Scientist: The target is the response regulator PhoP from Williamwhitmania taraxaci: MVNLAEIIFKRLTVSKSILVIDDSITNLVLLEAVMEEEGYKTILATGVTEGLKIMRSQMPALVLLDLLMPKNSGIDFLEAIANDKQIKDIPVFVITAAVQEEYQHKVIELGAKEFFTKPIDLKKLITRVKTII

The starting nanobody, numbered sequentially along its chain, is: QVQLQESGGGLVQAGGSLRLSCAASGTISIIQGMGWYRQAPGKERELVAGISRDGIIVYADSVKSRFTISRDNAKNTVYLQMNSLKPEDTAVYYCAAGVPSPGGDLYWGQGTQVTVSS

This is the structural model for those sequences.
Amino acid sequence: MVNLAEIIFKRLTVSKSILVIDDSITNLVLLEAVMEEEGYKTILATGVTEGLKIMRSQMPALVLLDLLMPKNSGIDFLEAIANDKQIKDIPVFVITAAVQEEYQHKVIELGAKEFFTKPIDLKKLITRVKTII
Amino acid sequence: QVQLQESGGGLVQAGGSLRLSCAASGTISIIQGMGWYRQAPGKERELVAGISRDGIIVYADSVKSRFTISRDNAKNTVYLQMNSLKPEDTAVYYCAAGVPSPGGDLYWGQGTQVTVSS
């Protein structure tokens, strides 16, 4: 017999959360829908400053960092994480439209756990999320 | 990382009341909710009541209206007020704390015995 109160309690208190950082609302909503379908709680941020605050206060199990911008803000974000002993071990998946091999090596060197190019293969992303967390 | 200390159990006559307390210590900032489970002899451990960080409260149907969970955030403590106690409420009551984890596991206290005599 299924105890509904316990299912609700556990979903509210032990479900893993995934922080999604993207300056595009459309991308945030897509990734939210995909991850919540798989049973994860999502937290959305439109920028790296907000994302770092959330990492420190809520300690998500995973960060999906969508680097759509041509700036190096994703590099600065990864450097900030690497220098913060509280959050440095939270895995980060980097998602971006296209990058040169040198840039891909740089983000991995800075601690990104995995790298995904757009268009995102959602099945591959889900598989890797489940493997890592 | 999270330690839970229960108090307030004991022996009580049917129809009586008890109040359980559970104080959390350690890395309390990661706790997403706290609650009470119980395990009667020969039965599986079951949720009695829970309260999430955001204040969402759940109760098992068997205790609804008789038990009330509450929280004092300044003391990192949750309480279970148990009224109109029945012999079937006899069990070891465990405090539980939820922290996001791979296995969905809870942190547990040591348990406190509640015995309701007829």

Colleague: Every structure and binding outcome here is computed, not measured.

Scientist: Round one changes the binder's tyrosine 59 to methionine in CDR2, plus proline 100 to aspartate and glycine 104 to leucine in CDR3. Tyr59 grazes target Ala5, while the other two brush the Val14 region. Weaker or stronger than the starting design?

Colleague: Weaker, most likely. No reliable pose emerges, so the cause is unclear. The start remains the running best.

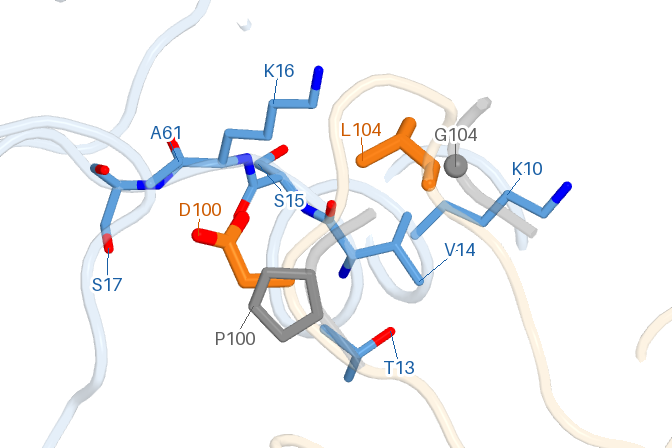
Proline 100 to aspartate and glycine 104 to leucine, overlaid on the earlier pose near target Val14 and Lys16, with old side chains gray, new ones orange and target residues blue. Dashes in these pictures mark polar contacts in a single prediction; a bond that most other predictions lack is treated as absent in the text.

Scientist: Next come glutamine 32 to asparagine in CDR1 and glycine 98 to glutamine in CDR3. Gln32 rests on target Thr13, and Gly98 skims Thr13 and Val14. Should I worry about binding?

Colleague: Yes, it is predicted to worsen. The complex is too uncertain to blame either change, and both are dropped.

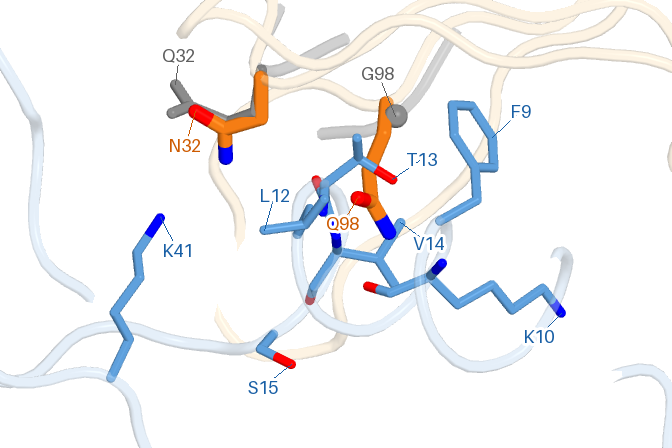
Glutamine 32 to asparagine and glycine 98 to glutamine, overlaid on the earlier pose near target Thr13 and Val14.

Scientist: Take serine 52 to aspartate in CDR2 with serine 101 to valine in CDR3. Ser52 lies against target Leu12, and Ser101 grazes Val14 and Lys16. Beneficial, detrimental or neutral?

Colleague: Detrimental, by prediction, with no dependable pose. A charge beside the greasy Leu12 may be costly. Neither change stays.

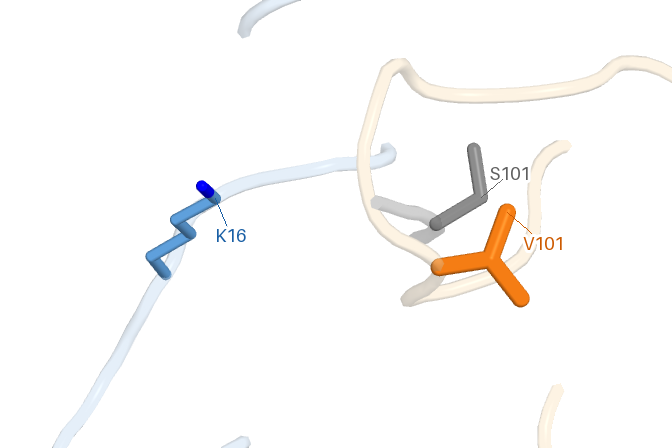
Serine 101 to valine, with target Lys16.

Scientist: Could glycine 98 to leucine with leucine 106 to lysine boost affinity? Both are in CDR3, where Gly98 skims target Thr13 and Leu106 leans on Lys10 and Val14.

Colleague: No, they likely reduce it, and are discarded. The binder has no clear placement, though a lysine facing target Lys10 could be repelled.

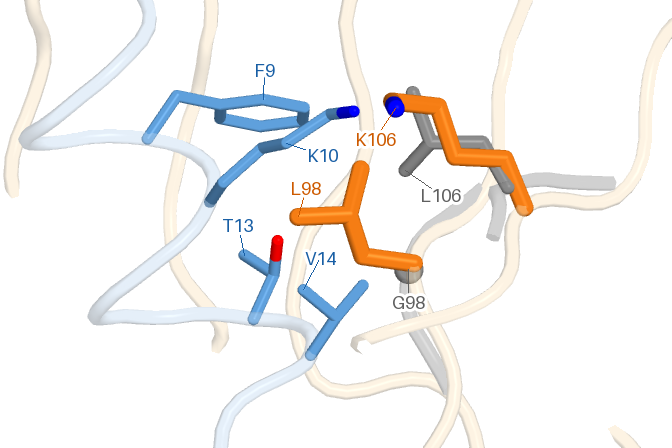
Leucine 106 to lysine and glycine 98 to leucine, overlaid on the earlier pose near target Lys10 and Val14.

Scientist: What about valine 58 to isoleucine with glycine 98 to methionine? Val58, in CDR2, sits on target Ala5 and Ile8, and Gly98 is by Thr13. Weaker or stronger than the running best?

Colleague: Probably weaker, so we keep the start. Both add hydrophobic bulk, but there is no trustworthy pose to explain the loss.

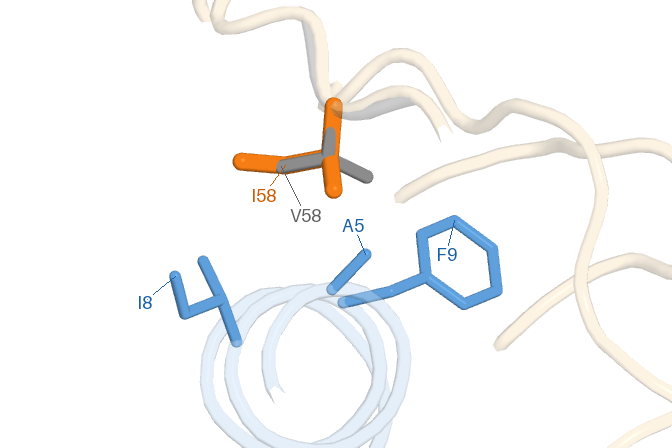
Valine 58 to isoleucine, overlaid on the earlier pose near target Ala5, Ile8 and Phe9.

Scientist: Now glycine 50 to threonine, serine 101 to phenylalanine and glycine 104 to valine. Gly50, in CDR2, brushes target Phe9, and the others brush Val14. Might this wreck binding?

Colleague: It is expected to hurt, and all three are dropped. The pose is unresolved, so crowding is only a guess.

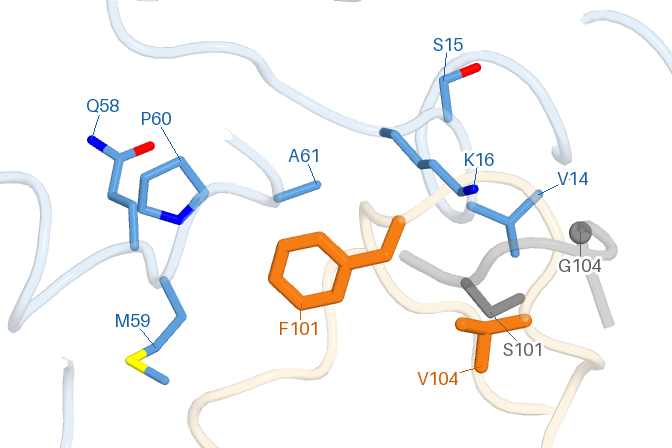
Serine 101 to phenylalanine and glycine 104 to valine, overlaid on the earlier pose near target Val14, Lys16 and Met59.

Scientist: Choose a label for glycine 35 to aspartate with leucine 106 to asparagine. Gly35, in CDR1, grazes target Phe9, and Leu106 covers Lys10 and Val14.

Colleague: Predicted detrimental, so neither is kept. No convincing complex forms, perhaps because aspartate is poorly suited to the face of Phe9.

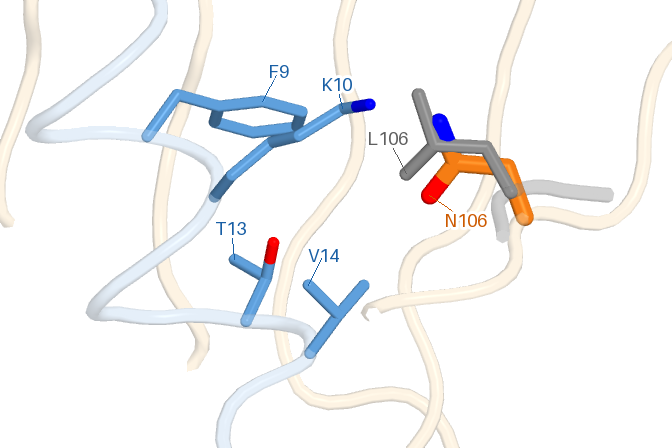
Leucine 106 to asparagine, overlaid on the earlier pose near target Lys10 and Val14.

Scientist: Could isoleucine 30 to arginine, glycine 98 to arginine and proline 100 to arginine boost affinity? Ile30, in CDR1, has no lasting target contact, and the other two just skim target Thr13 and Val14.

Colleague: No, binding likely stays level. The pose shifts, with Arg98 hydrogen-bonding to target Thr13 and Arg100 forming a salt bridge with Glu36, while Arg30 finds no steady partner. Binder Tyr37, Ser52 and Leu106 each lose some packing, which may offset the gains. The start remains the running best.

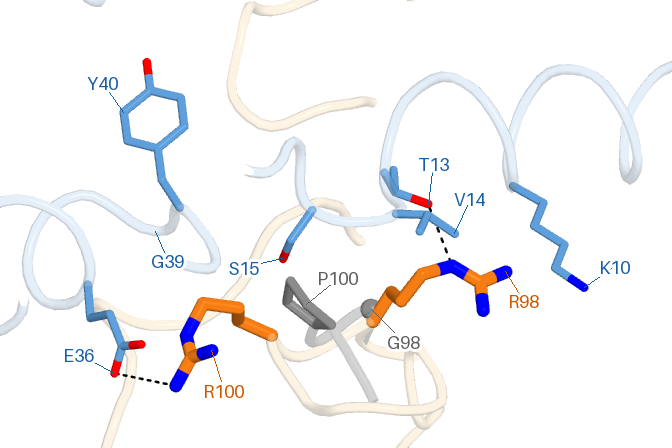
Proline 100 to arginine and glycine 98 to arginine, with the old binder overlaid on the new pose near target Thr13, Glu36 and Tyr40.

Scientist: Suppose we pair glycine 98 to glutamate with proline 100 to arginine, at those same light contacts with target Thr13 and Val14. Weaker or stronger?

Colleague: Weaker, most likely, and without a credible pose, so both are set aside. Arg100 evidently isn't enough in this pairing.

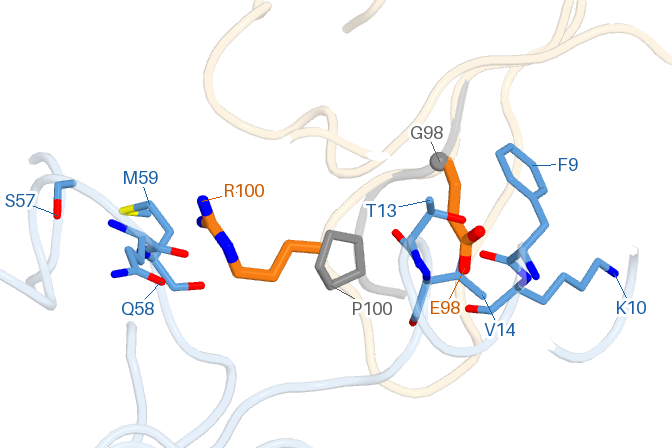
Proline 100 to arginine and glycine 98 to glutamate, overlaid on the earlier pose near target Thr13, Val14 and Gln58.

Scientist: Should I worry about glycine 35 to aspartate with serine 52 to arginine? Gly35 brushes target Phe9, and Ser52 meets Leu12.

Colleague: Yes, predicted binding falls, and both are dropped. The placement is uncertain, but each puts a charge by a hydrophobic patch, which could be the trouble.

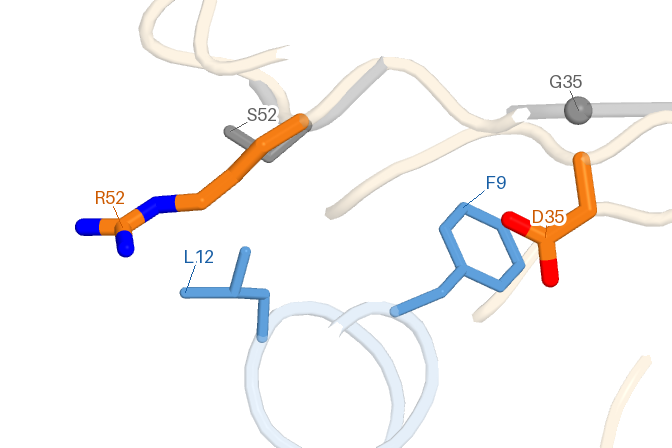
Serine 52 to arginine and glycine 35 to aspartate, overlaid on the earlier pose near target Phe9 and Leu12.

Scientist: Label this set: glycine 98 to arginine, proline 100 to arginine and glycine 104 to aspartate. All three old residues make only glancing contact around target Val14.

Colleague: Beneficial, with a large predicted gain, making this the running best. In a shifted pose, Arg98 hydrogen-bonds to target Thr13. Arg100 bonds to the backbone of Glu38 and lies on Gly39 and Tyr40, despite the like charge of nearby Lys130. Asp104 rests on Val14, hydrogen-bonds to Ser15 and forms a salt bridge with Lys41. Binder Ser101 adds bonds to Ser15 and Gly39, while framework Tyr37 lets go of Glu6 and Phe9.

The polar network probably anchors CDR3. Comparison with round eight points to Asp104, but position 30 differs too, so the credit isn't isolated.

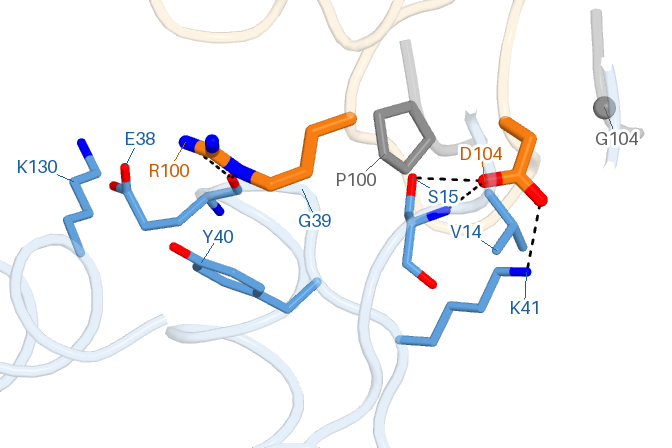
Proline 100 to arginine and glycine 104 to aspartate, with the old binder overlaid on the new pose near target Ser15, Glu38, Tyr40 and Lys41.

Scientist: Could methionine 34 to tryptophan, arginine 100 to proline and aspartate 104 to glycine improve on that? Met34, in CDR1, grazes target Phe9, Arg100 holds Glu38 to Tyr40, and Asp104 holds Ser15 and Lys41.

Colleague: No, binding likely drops, and the running best stands. Trp34 still only grazes Phe9, while Pro100 and Gly104 hardly reach the target. Binder Tyr37 regains Glu6, but that apparently can't replace the lost CDR3 bonds.

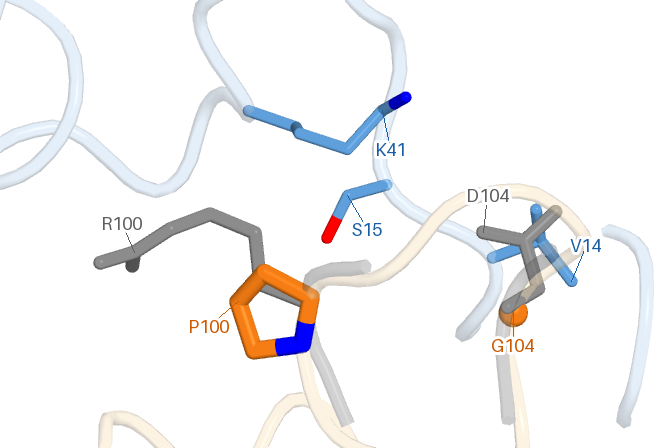
Arginine 100 to proline and aspartate 104 to glycine, with the old binder overlaid on the new pose near target Val14, Ser15 and Lys41.

Scientist: Consider isoleucine 30 to arginine with serine 52 to valine. Ile30 has no stable contact, and Ser52 now only brushes target Leu12 and Thr13. Weaker or stronger?

Colleague: Stronger, most likely, and both carry forward. Arg30, idle in round eight, now forms a salt bridge with target Glu38 and bonds to the backbone of Glu37. Val52 nestles against Phe9, Leu12 and Thr13, a largely nonpolar helix face that plausibly prefers valine to aspartate or arginine. Either change could be responsible.

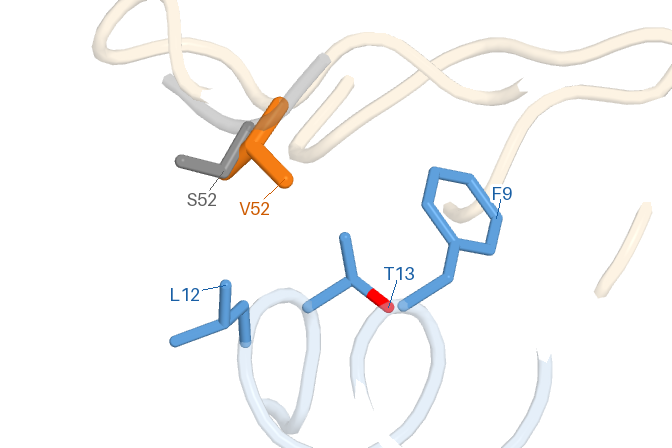
Serine 52 to valine, with target Phe9, Leu12 and Thr13.

Scientist: Is isoleucine 56 to asparagine with arginine 100 to lysine cause for worry? Ile56, in CDR2, lies on target Leu12, and Arg100 spans Glu38 to Tyr40.

Colleague: Yes, predicted binding is far worse, with no reliable pose, so neither stays. Asparagine gives up hydrophobic cover, and lysine keeps the charge without arginine's flat bonding group. Either might matter.

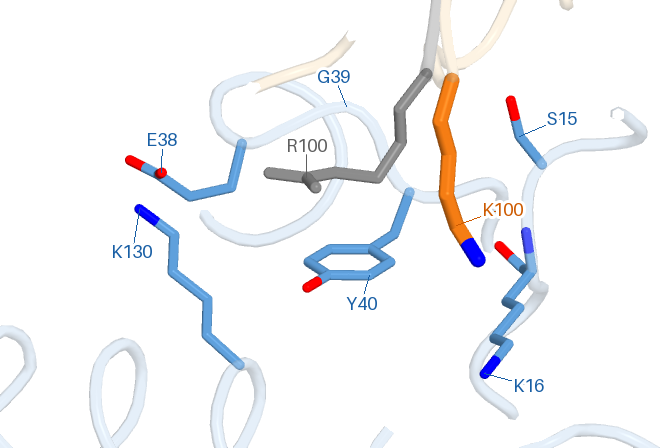
Arginine 100 to lysine, overlaid on the earlier pose near target Glu38, Tyr40 and Lys130.

Scientist: How would you label valine 52 to glutamate with arginine 98 to glutamine? Val52 meets target Phe9, Leu12 and Thr13, while Arg98 lies on Phe9 and bonds to Thr13 and the backbone of Lys10.

Colleague: Strongly detrimental in the prediction, and both are dropped. No firm pose remains. Glutamate probably clashes chemically with that nonpolar patch, and glutamine may lack arginine's reach.

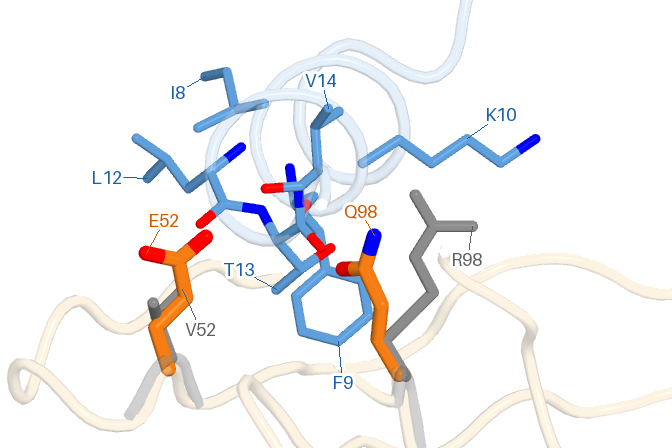
Valine 52 to glutamate and arginine 98 to glutamine, overlaid on the earlier pose near target Phe9, Leu12 and Thr13.

Scientist: Could isoleucine 56 to aspartate with arginine 100 to asparagine raise affinity? The old residues contact target Leu12 and the Glu38 to Tyr40 stretch, respectively.

Colleague: No, it likely falls sharply, so the running best holds. The pose is again doubtful. As in round fourteen, two contact sites change together, and their effects can't be separated.

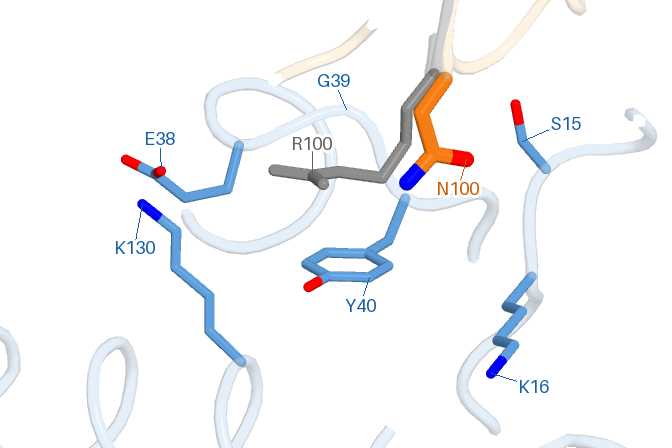
Arginine 100 to asparagine, overlaid on the earlier pose near target Glu38, Gly39 and Tyr40.

Scientist: Now glutamine 32 to asparagine with leucine 106 to glutamate. Gln32 rests on target Thr13, and Leu106 no longer has a steady contact. Weaker or stronger?

Colleague: Probably stronger, giving a new running best. Asn32 stays on Thr13 and adds a hydrogen bond to its backbone. Glu106 only brushes target Lys10, though their opposite charges may help. Binder Arg30, Arg98 and Val99 also gain contacts. Asn32 was part of a losing pair in round two, so its partner change or the pose seems to matter.

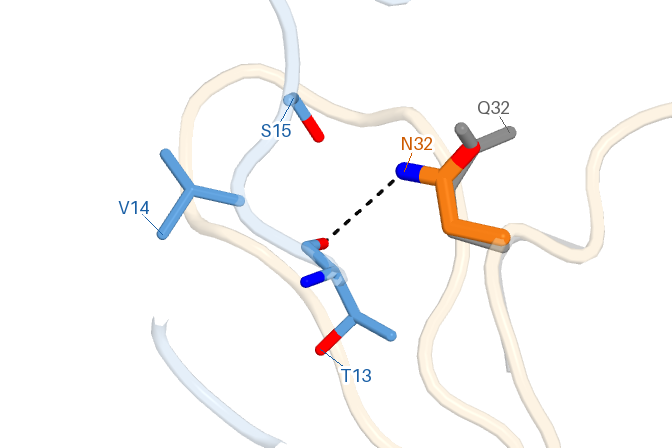
Glutamine 32 to asparagine, with target Thr13, Val14 and Ser15.

Scientist: Should I worry about isoleucine 51 to valine, valine 58 to isoleucine and aspartate 104 to glycine? In CDR2, Ile51 grazes target Phe9 and Val58 sits on Ala5. Asp104 grips Ser15 and Lys41.

Colleague: Yes, binding is predicted to be much worse, and none is kept. Val51 still grazes Phe9, and Ile58 extends onto Ile8 and Phe9. But Gly104 gives up the Ser15 bonds and the Lys41 salt bridge, and binder Arg30 loses its bridge to Glu38. Removing Asp104 is the likeliest cause, though it isn't tested alone.

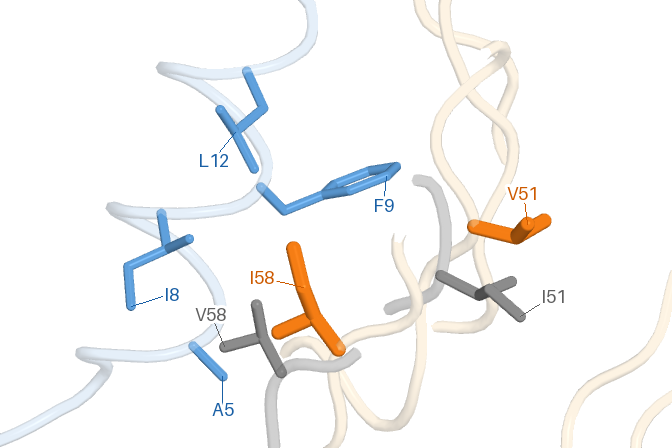
Valine 58 to isoleucine and isoleucine 51 to valine, with target Ala5, Ile8, Phe9 and Leu12.

Scientist: Which design is best overall?

Colleague: The one from round seventeen, which has a confidently modelled interface and is predicted to bind far better than the start. It carries Arg30, Asn32, Val52, Arg98, Arg100, Asp104 and Glu106: QVQLQESGGGLVQAGGSLRLSCAASGTISRINGMGWYRQAPGKERELVAGIVRDGIIVYADSVKSRFTISRDNAKNTVYLQMNSLKPEDTAVYYCAARVRSPGDDEYWGQGTQVTVSS

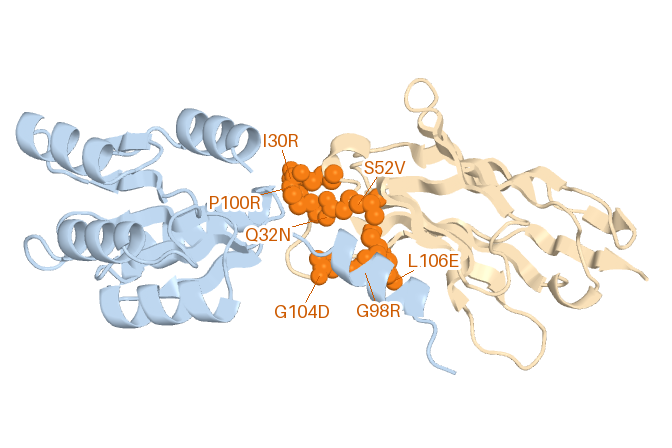
The final complex, with the target pale blue, the binder pale orange and the side chains that differ from the start as orange spheres.

Scientist: So what does this target want from a binder?

Colleague: The predictions favor nonpolar side chains against the target helix from Ala5 to Thr13, supplied by binder Leu47, Val52, Ile56 and Val58. At the helix's end, they favor the long Arg98 and short polar Asn32 bonding to target Thr13. Beyond it, they favor binder Asp104 for target Ser15 and Lys41, Arg100 for Glu38 to Tyr40, and Arg30 for the acidic Glu38.

They disfavor designs with charges at binder positions 35, 52 or 56, hydrophobic residues at 104, or replacements for Arg98, Arg100 or Asp104 once those are in place. Since every round combines changes, these preferences are inferred from groups, not established residue by residue.